Mutating a minibinder against an HMA domain-containing protein

The binder covers a patch of helix, strand and loop on an HMA domain-containing protein from Crocinitomicaceae, a surface rich in acidic side chains with a few isoleucines among them. Every structure and every verdict on binding here comes from computation, not experiment.

Target sequence, possibly one domain of the protein: MLKPKFRAILLLVFLFATTISFGQEKAPLKQFEYNISLNKLKTEAQAEQIKDAVSLLPGVKDCELILIEYNLHFECSNHDMTANQVMDKVKTVILQNGSEIVKIKRTEINE

Starting binder, 75 residues in three helices: QPPPLSEGAFAAISESVLRRRERLENMPDEEALETVKRLYEIMRKAALQGYPPAQFVMSRLSRKKQELKSKIRAQ

Structure prediction before any mutation:
Amino acid sequence: MLKPKFRAILLLVFLFATTISFGQEKAPLKQFEYNISLNKLKTEAQAEQIKDAVSLLPGVKDCELILIEYNLHFECSNHDMTANQVMDKVKTVILQNGSEIVKIKRTEINE
Amino acid sequence: QPPPLSEGAFAAISESVLRRRERLENMPDEEALETVKRLYEIMRKAALQGYPPAQFVMSRLSRKKQELKSKIRAQ
């Protein structure tokens, strides 16, 4: 049996957590630029496959992979995918196509 | 098997693309951006067909594309 003070504390913690955790759903859209340095990138066909697969991810725009630069570039809004979702999905595509990530640069694009 | 484009044909296409960059300076930025996107896709397909020097033109077009995007966003 819970004491009344304990139930009130739990309700306050829940209300506090809900007001902090979930108020972001309607935040202004933010755009991010990703520049991902790659290794084990050898052919135009491999680069094309990675570029095409990344281009299909939700909200990805301006996706480029120029072989001689060894750099995957794209833009994505925080609304379409969280940063963790972007990294998980893009890492999967890169690994499935025989490449690997060396470095990641994520930059917020100002309006 | 490599595509039929010769080295000489590729050089002519690449030179034409680079000369068009100067003309881009004199058109509206949104039109210039769309033109650069089209030229980038032409060069990307050439690189995919086995003309690796097209990658250098792609690199320059990509930089111009980013410059134009930044210019448009600043307006």

Each round mutates the incumbent, the best binder so far, and mutations carry forward only when the variant takes its place. Mutated residues always belong to the binder.

Round 1. Met58 rests on target Ile66, and Gln66 hydrogen-bonds to target Asp62 and His73. Are Met58 to Gln and Gln66 to Arg bad news for predicted binding? Prediction: neither good nor bad, so the incumbent stays. In a shifted pose, Gln58 still meets target Ile66, while Arg66 forms a salt bridge with target Glu64 and lies against His73. The mutations could be neutral or could offset each other.

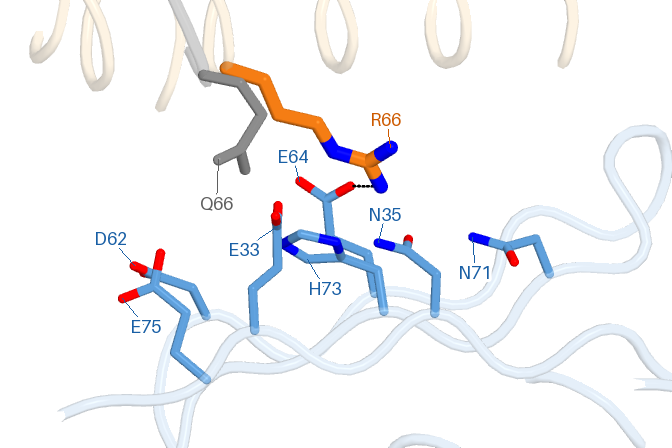
Gln66 to Arg near target Asp62, Glu64 and His73, with the old side chain gray, the new one orange and target residues blue. Throughout, dashed lines are the polar contacts of just the one model drawn; the text counts only contacts that most of the models share.

Round 2. Arg23 has no lasting target contact, Ala47 grazes target Glu44, and Met58 rests on target Ile66. Are Arg23 to Gln, Ala47 to Ser and Met58 to Gln an expected upgrade? Prediction: no, a downgrade. The pose moves, yet each position touches much what it did before, so the contacts do not explain the loss.

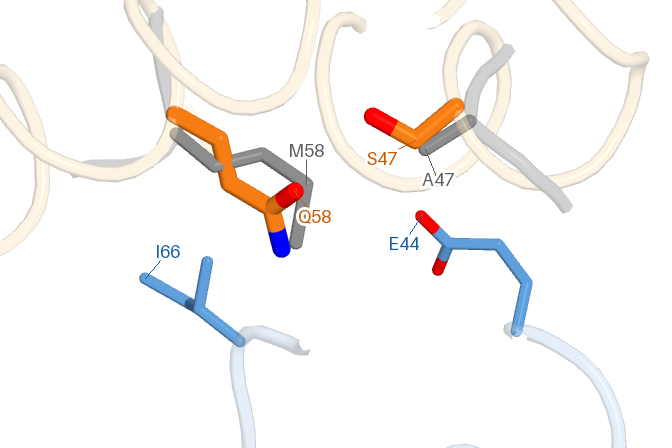
Met58 to Gln and Ala47 to Ser, with target Glu44 and Ile66.

Round 3. Ala47 only brushes target Glu44, and Pro52 makes no regular contact. Does modelled binding rise after Ala47 to Ser and Pro52 to Ser? Prediction: yes, it rises, and this variant becomes the incumbent. The pose shifts and Ser47 hydrogen-bonds to target Glu44, while Ser52 gains no partner. A hydroxyl suits a carboxylate, but Ser47 lacks this bond in round 2, so Ser52 may share the credit.

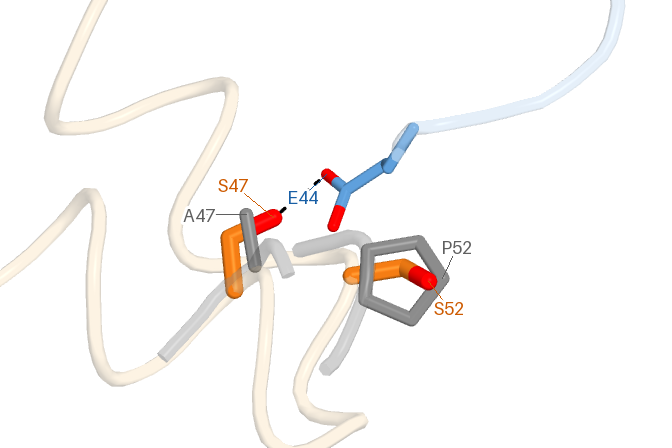
Ala47 to Ser and Pro52 to Ser, with target Glu44.

Round 4. Lys65 forms salt bridges with target Asp62 and Glu64, and Gln66 bonds to target Asp62 and His73. Following Lys65 to Arg and Gln66 to Ala, how does predicted binding compare with the incumbent's? Prediction: it is far worse, with no reliable placement on the target. Alanine cannot make glutamine's side-chain bonds, and arginine may fit differently from lysine. Either could be responsible.

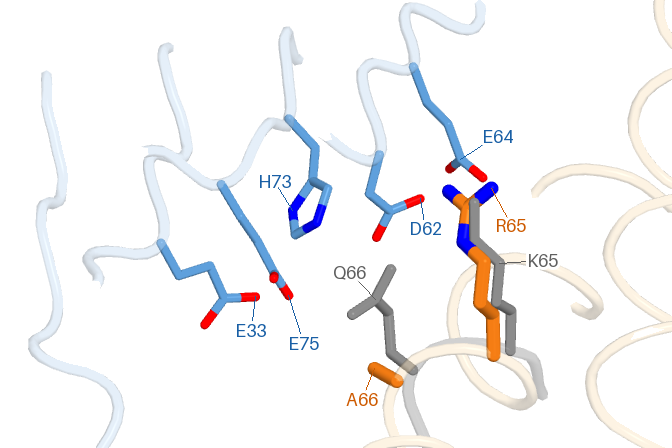
Gln66 to Ala and Lys65 to Arg, drawn on the incumbent's pose near target Asp62, Glu64 and His73.

Round 5. Gln66 bonds to target Asp62 and His73, and Lys69 pairs with target Asp62 and Glu75. Arg73 pairs with target Glu75 and Glu111 and touches Ile109. Would Gln66 to Met, Lys69 to Arg and Arg73 to Lys help or hurt the modelled interaction? Prediction: hurt, badly, leaving the pose uncertain. Net charge is unchanged, so the lost amide or the altered reach of the basic side chains may be the cause.

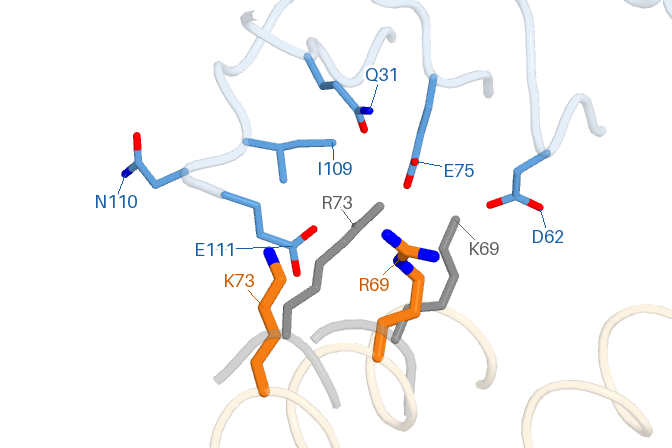
Arg73 to Lys and Lys69 to Arg, drawn on the incumbent's pose near target Asp62, Glu75 and Glu111.

Round 6. Met58, in the third helix, lies against target Ile66. Is Met58 to Gln, on its own, bad news for predicted binding? Prediction: yes, very bad news, and no dependable pose emerges. A polar amide is probably a poorer cover for isoleucine than methionine is, though round 1 shows that the contact can survive in another background.

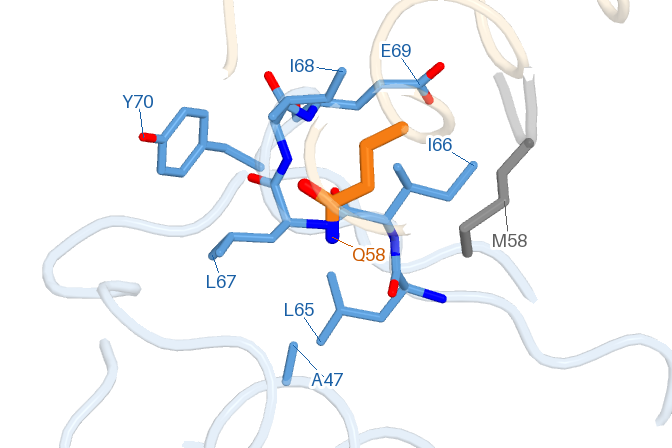
Met58 to Gln, drawn on the incumbent's pose near target Ile66 and Ile68.

Round 7. Arg44, in the second helix, makes a salt bridge with target Glu48 and sits near the like-charged target Lys51. Is Arg44 to Lys an expected upgrade? Prediction: no, a steep downgrade, with no trustworthy pose. Positive charge alone is not enough here. Arginine's longer reach and broad guanidinium group probably engage the glutamate better.

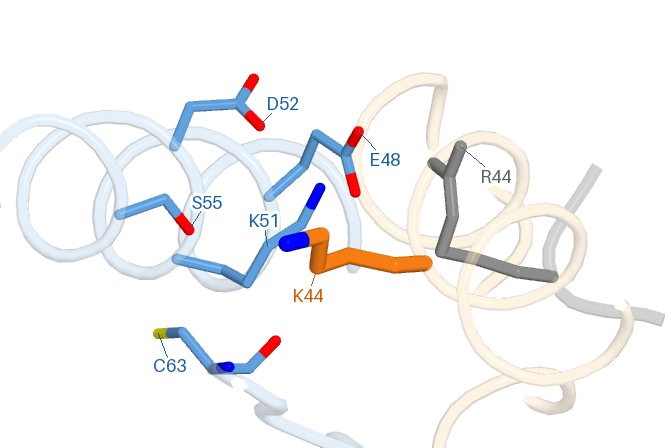
Arg44 to Lys, drawn on the incumbent's pose near target Glu48 and Lys51.

Round 8. Arg44 pairs with target Glu48. Gln55 hydrogen-bonds to target Glu44 and the backbone of target Ile68, and also leans on that isoleucine. Does computed binding rise after Arg44 to His and Gln55 to His? Prediction: no, it falls sharply. His44 manages only a hydrogen bond to target Glu48. His55 still bonds to target Glu44 and touches Leu67 and Ile68, and binder Ser59 now presses on target Glu69. The lost salt bridge and backbone bond plausibly outweigh the added packing.

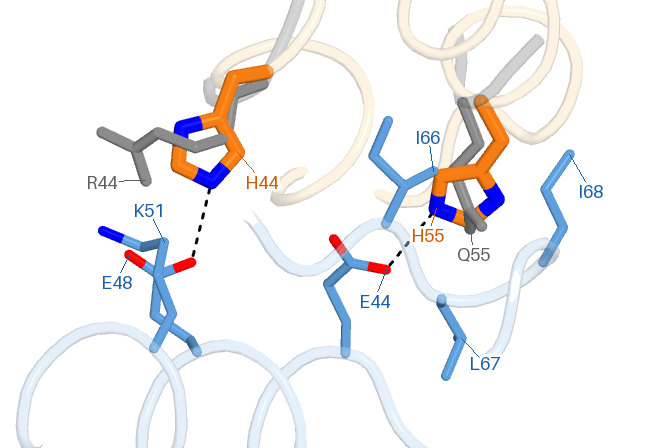
Gln55 to His and Arg44 to His, with target Glu44, Glu48 and Ile68.

Round 9. Gln66 hydrogen-bonds to target Asp62 and His73. Following Gln66 to Arg alone, how does modelled binding compare with the incumbent's? Prediction: it is better, and Arg66 is kept. The arginine forms a salt bridge with target Glu64 and lies against His73. A long, positive side chain appears to suit this acidic patch, which hints that Gln58 masks the benefit in round 1.

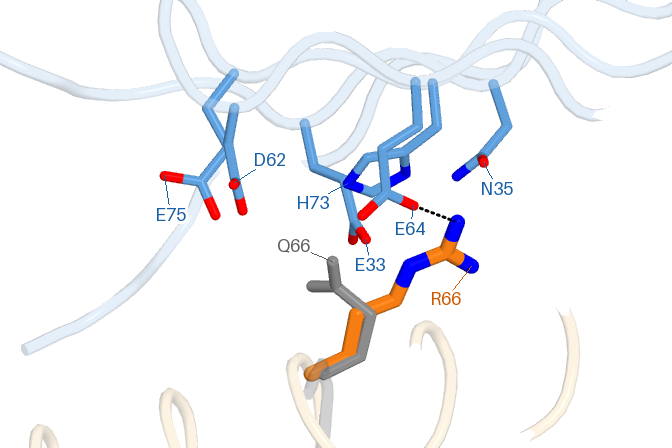
Gln66 to Arg, with target Asp62, Glu64 and His73.

Round 10. Pro4, in the binder's opening loop, has no stable target contact. Would Pro4 to Lys help or hurt the predicted interaction? Prediction: neither, really, and the incumbent stands. Lys4 finds no partner either, so added positive charge seems to offer little away from the interface.

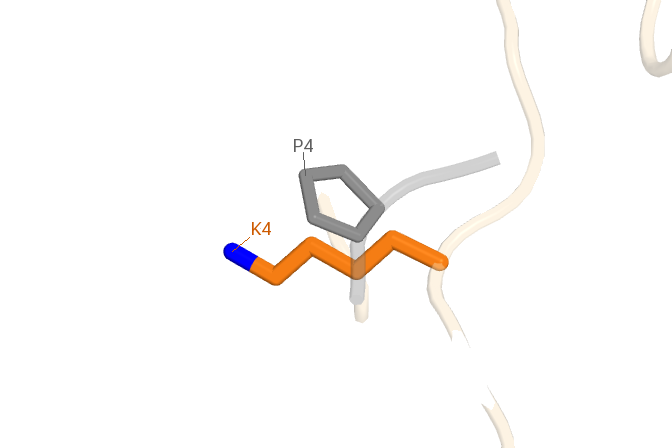
Pro4 to Lys, with no target residue near enough to draw.

Round 11. Ser62 hydrogen-bonds to target Glu64, while Arg66 pairs with that glutamate and rests on target His73. Are Ser62 to Thr and Arg66 to Leu bad news for expected binding? Prediction: yes, severely so, and the binder has no convincing placement. Leucine cannot form the salt bridge, and threonine's extra methyl may crowd the site. Their effects cannot be separated.

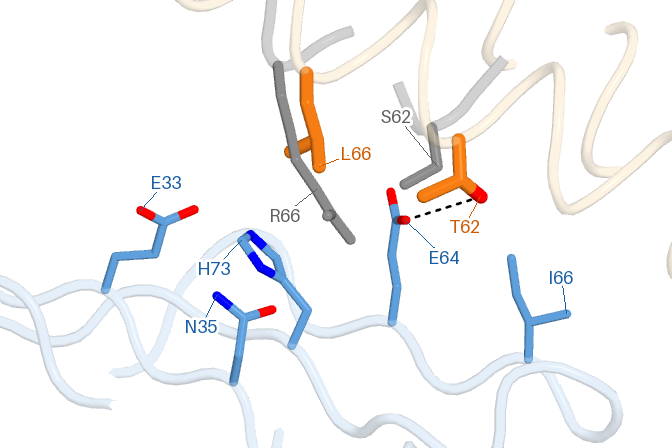
Arg66 to Leu and Ser62 to Thr, with target Glu64, Ile66 and His73.

Round 12. Tyr40 lies on target Glu64 and Ile66, Leu48 on target Glu44 and Glu48, and Phe56 on target Ile68. Are Tyr40 to Phe, Leu48 to Phe and Phe56 to Tyr a predicted upgrade? Prediction: no, a large downgrade. All three keep their partners, but binder Lys65 loses its salt bridge to target Asp62. Altered packing may disturb that pairing, although the contacts hardly account for so large a drop.

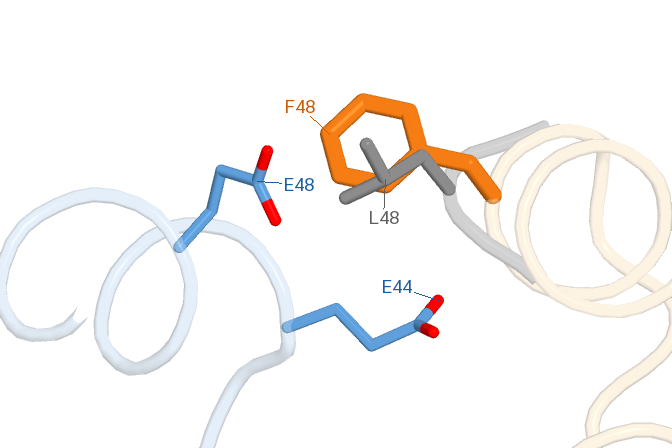
Leu48 to Phe, with target Glu44 and Glu48.

Round 13. Met58 covers target Ile66, Lys65 pairs with target Asp62 and Glu64, and Lys69 with target Asp62 and Glu75. Does modelled binding rise after Met58 to Val, Lys65 to His and Lys69 to Met? Prediction: no, it plunges, and the pose is unresolved. Removing both positive charges from an acidic cluster is a likely cause, and the shorter valine may contribute.

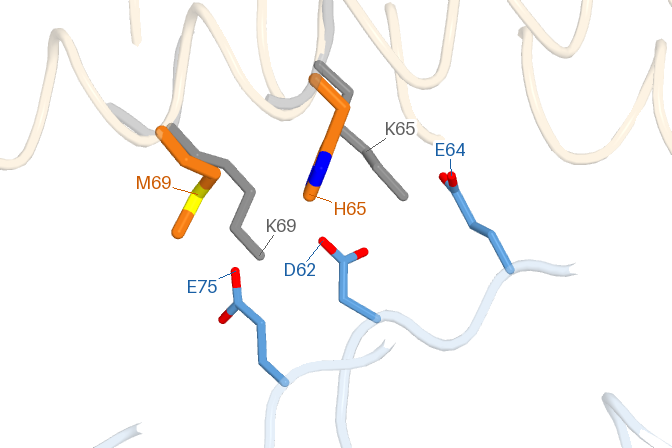
Lys65 to His and Lys69 to Met, drawn on the incumbent's pose near target Asp62, Glu64 and Glu75.

Round 14. Arg21 and Arg23, in the first helix, have no lasting target contact, and Ser59 hydrogen-bonds to target Glu69. Following Arg21 to Leu, Arg23 to Gln and Ser59 to Val, how does predicted binding compare? Prediction: it beats the incumbent's, and all three carry forward. Val59 nestles against target Ile66, Ile68 and Glu69, while Leu21 and Gln23 gain no contacts. Nonpolar packing on the isoleucines plausibly outweighs the lost hydrogen bond, though the valine is not tested alone.

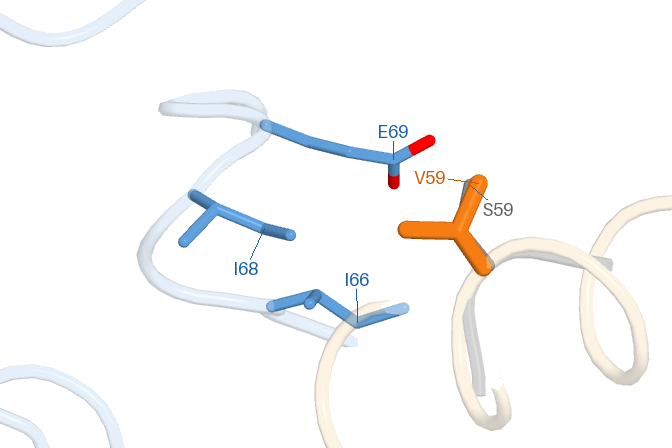
Ser59 to Val, with target Ile66, Ile68 and Glu69.

Round 15. Pro2 and Ser16 make no regular target contact, and Met58 rests on target Ile66. Would Pro2 to Ser, Ser16 to Glu and Met58 to Gln help or hurt the computed interaction? Prediction: neither, so none is kept. Only Gln58 touches the target, still at Ile66. Perhaps binder Val59, which now shares that isoleucine, makes methionine less critical than in round 6.

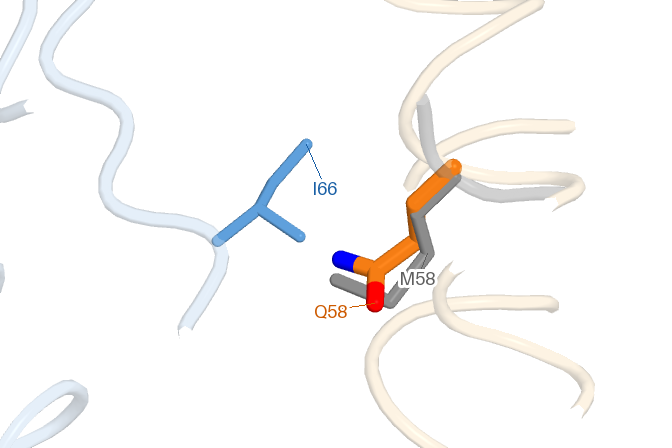
Met58 to Gln, with target Ile66.

Round 16. Ser70, in the third helix, has no consistent target partner. Is Ser70 to Ala bad news for predicted binding? Prediction: neither good nor bad, and the incumbent remains. Ala70 also touches nothing steadily, so the hydroxyl seems dispensable.

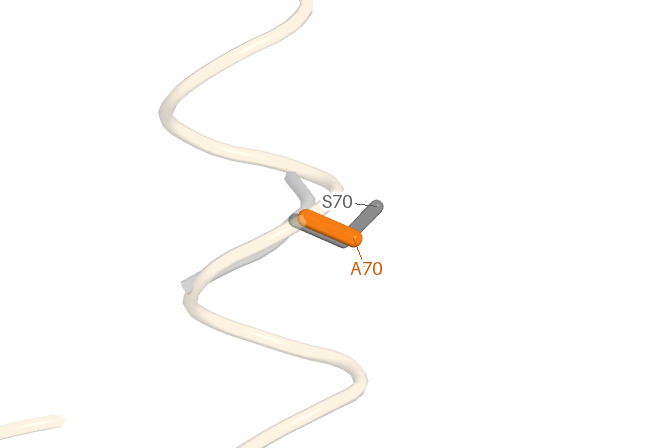
Ser70 to Ala, with no target residue close enough to show.

Round 17. Thr35, in the second helix, makes no sustained target contact. Is Thr35 to Ile an expected upgrade? Prediction: no, a sideways move that is not adopted. Ile35 likewise stays off the interface, presumably giving its nonpolar bulk no target surface to cover.

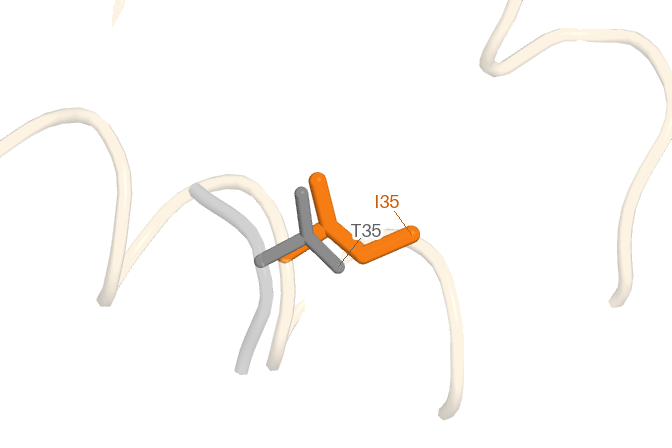
Thr35 to Ile, with no target residue in drawing range.

Round 18. Met58 lies on target Ile66, and Ser62 hydrogen-bonds to target Glu64. Does modelled binding rise after Met58 to Trp and Ser62 to His? Prediction: no, it falls steeply, with no credible pose. Both mutations put larger rings on the contact face of the third helix, and either may cause crowding.

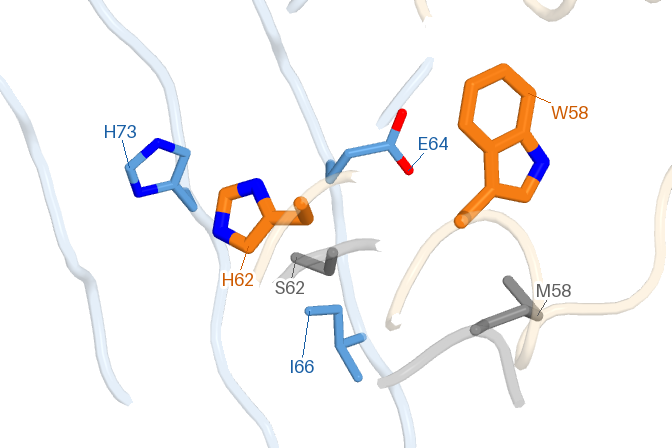
Ser62 to His and Met58 to Trp, with target Glu64, Ile66 and His73.

Round 19. Pro2 and Val36 lack steady target contacts, and Met58 rests on target Ile66. Following Pro2 to Ser, Val36 to Gly and Met58 to Gln, how does predicted binding compare with the incumbent's? Prediction: it is far worse, and the placement is unreliable. Ser2 and Gln58 are tolerated in round 15, so suspicion falls on Gly36, which may weaken the second helix or the binder's core.

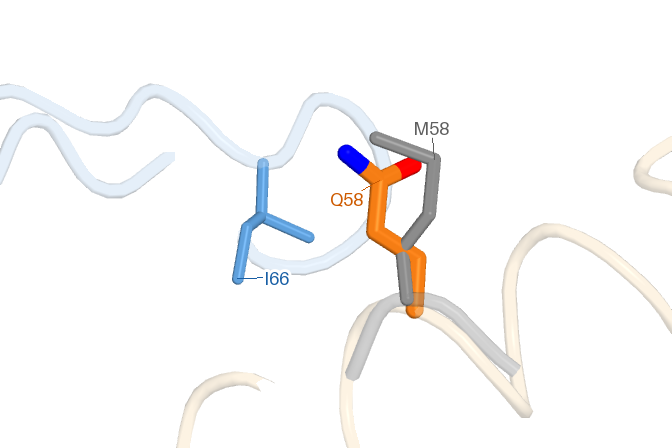
Met58 to Gln, shown beside target Ile66.

The best design overall comes from round 14. It carries Arg21 to Leu, Arg23 to Gln, Ala47 to Ser, Pro52 to Ser, Ser59 to Val and Gln66 to Arg, and is predicted to bind far better than the starting binder, with a confidently modelled interface.

Final binder: QPPPLSEGAFAAISESVLRRLEQLENMPDEEALETVKRLYEIMRKASLQGYSPAQFVMVRLSRKKRELKSKIRAQ

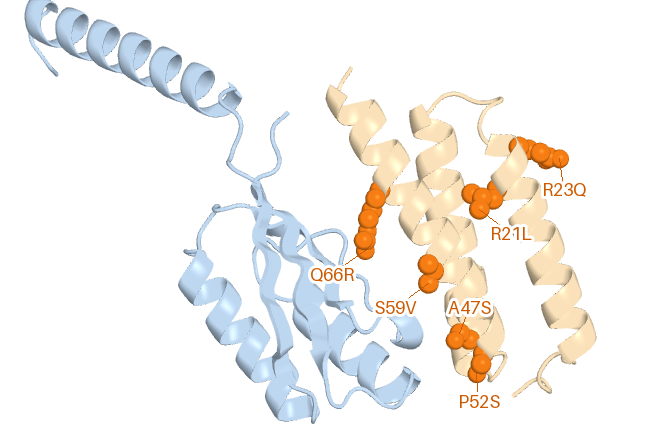
The final complex, with the target pale blue, the binder pale orange and side chains that differ from the start as orange spheres.

What does this target want? The predictions favor a positive stripe along the binder's third helix, with Lys65, Arg66, Lys69 and Arg73 facing target Asp62, Glu64, Glu75 and Glu111. They also favor arginine specifically at binder position 44, opposite target Glu48. Target Ile66 and Ile68 are best covered by the largely nonpolar binder residues Tyr40, Phe56, Met58 and Val59, with Leu48 lying across target Glu44 and Glu48. Binder Ser47 and Gln55 supply hydrogen bonds to target Glu44, Gln55 also reaches the target's Ile68 backbone, and a small Ser62 bonds to target Glu64.

The predictions discourage removing the interface's positive charges, treating lysine and arginine as interchangeable, adding bulky rings to the contact face and placing glycine at binder position 36, though much of this evidence comes from combined mutations. Glutamine at binder position 58 is sometimes tolerated but never appears in an improved design.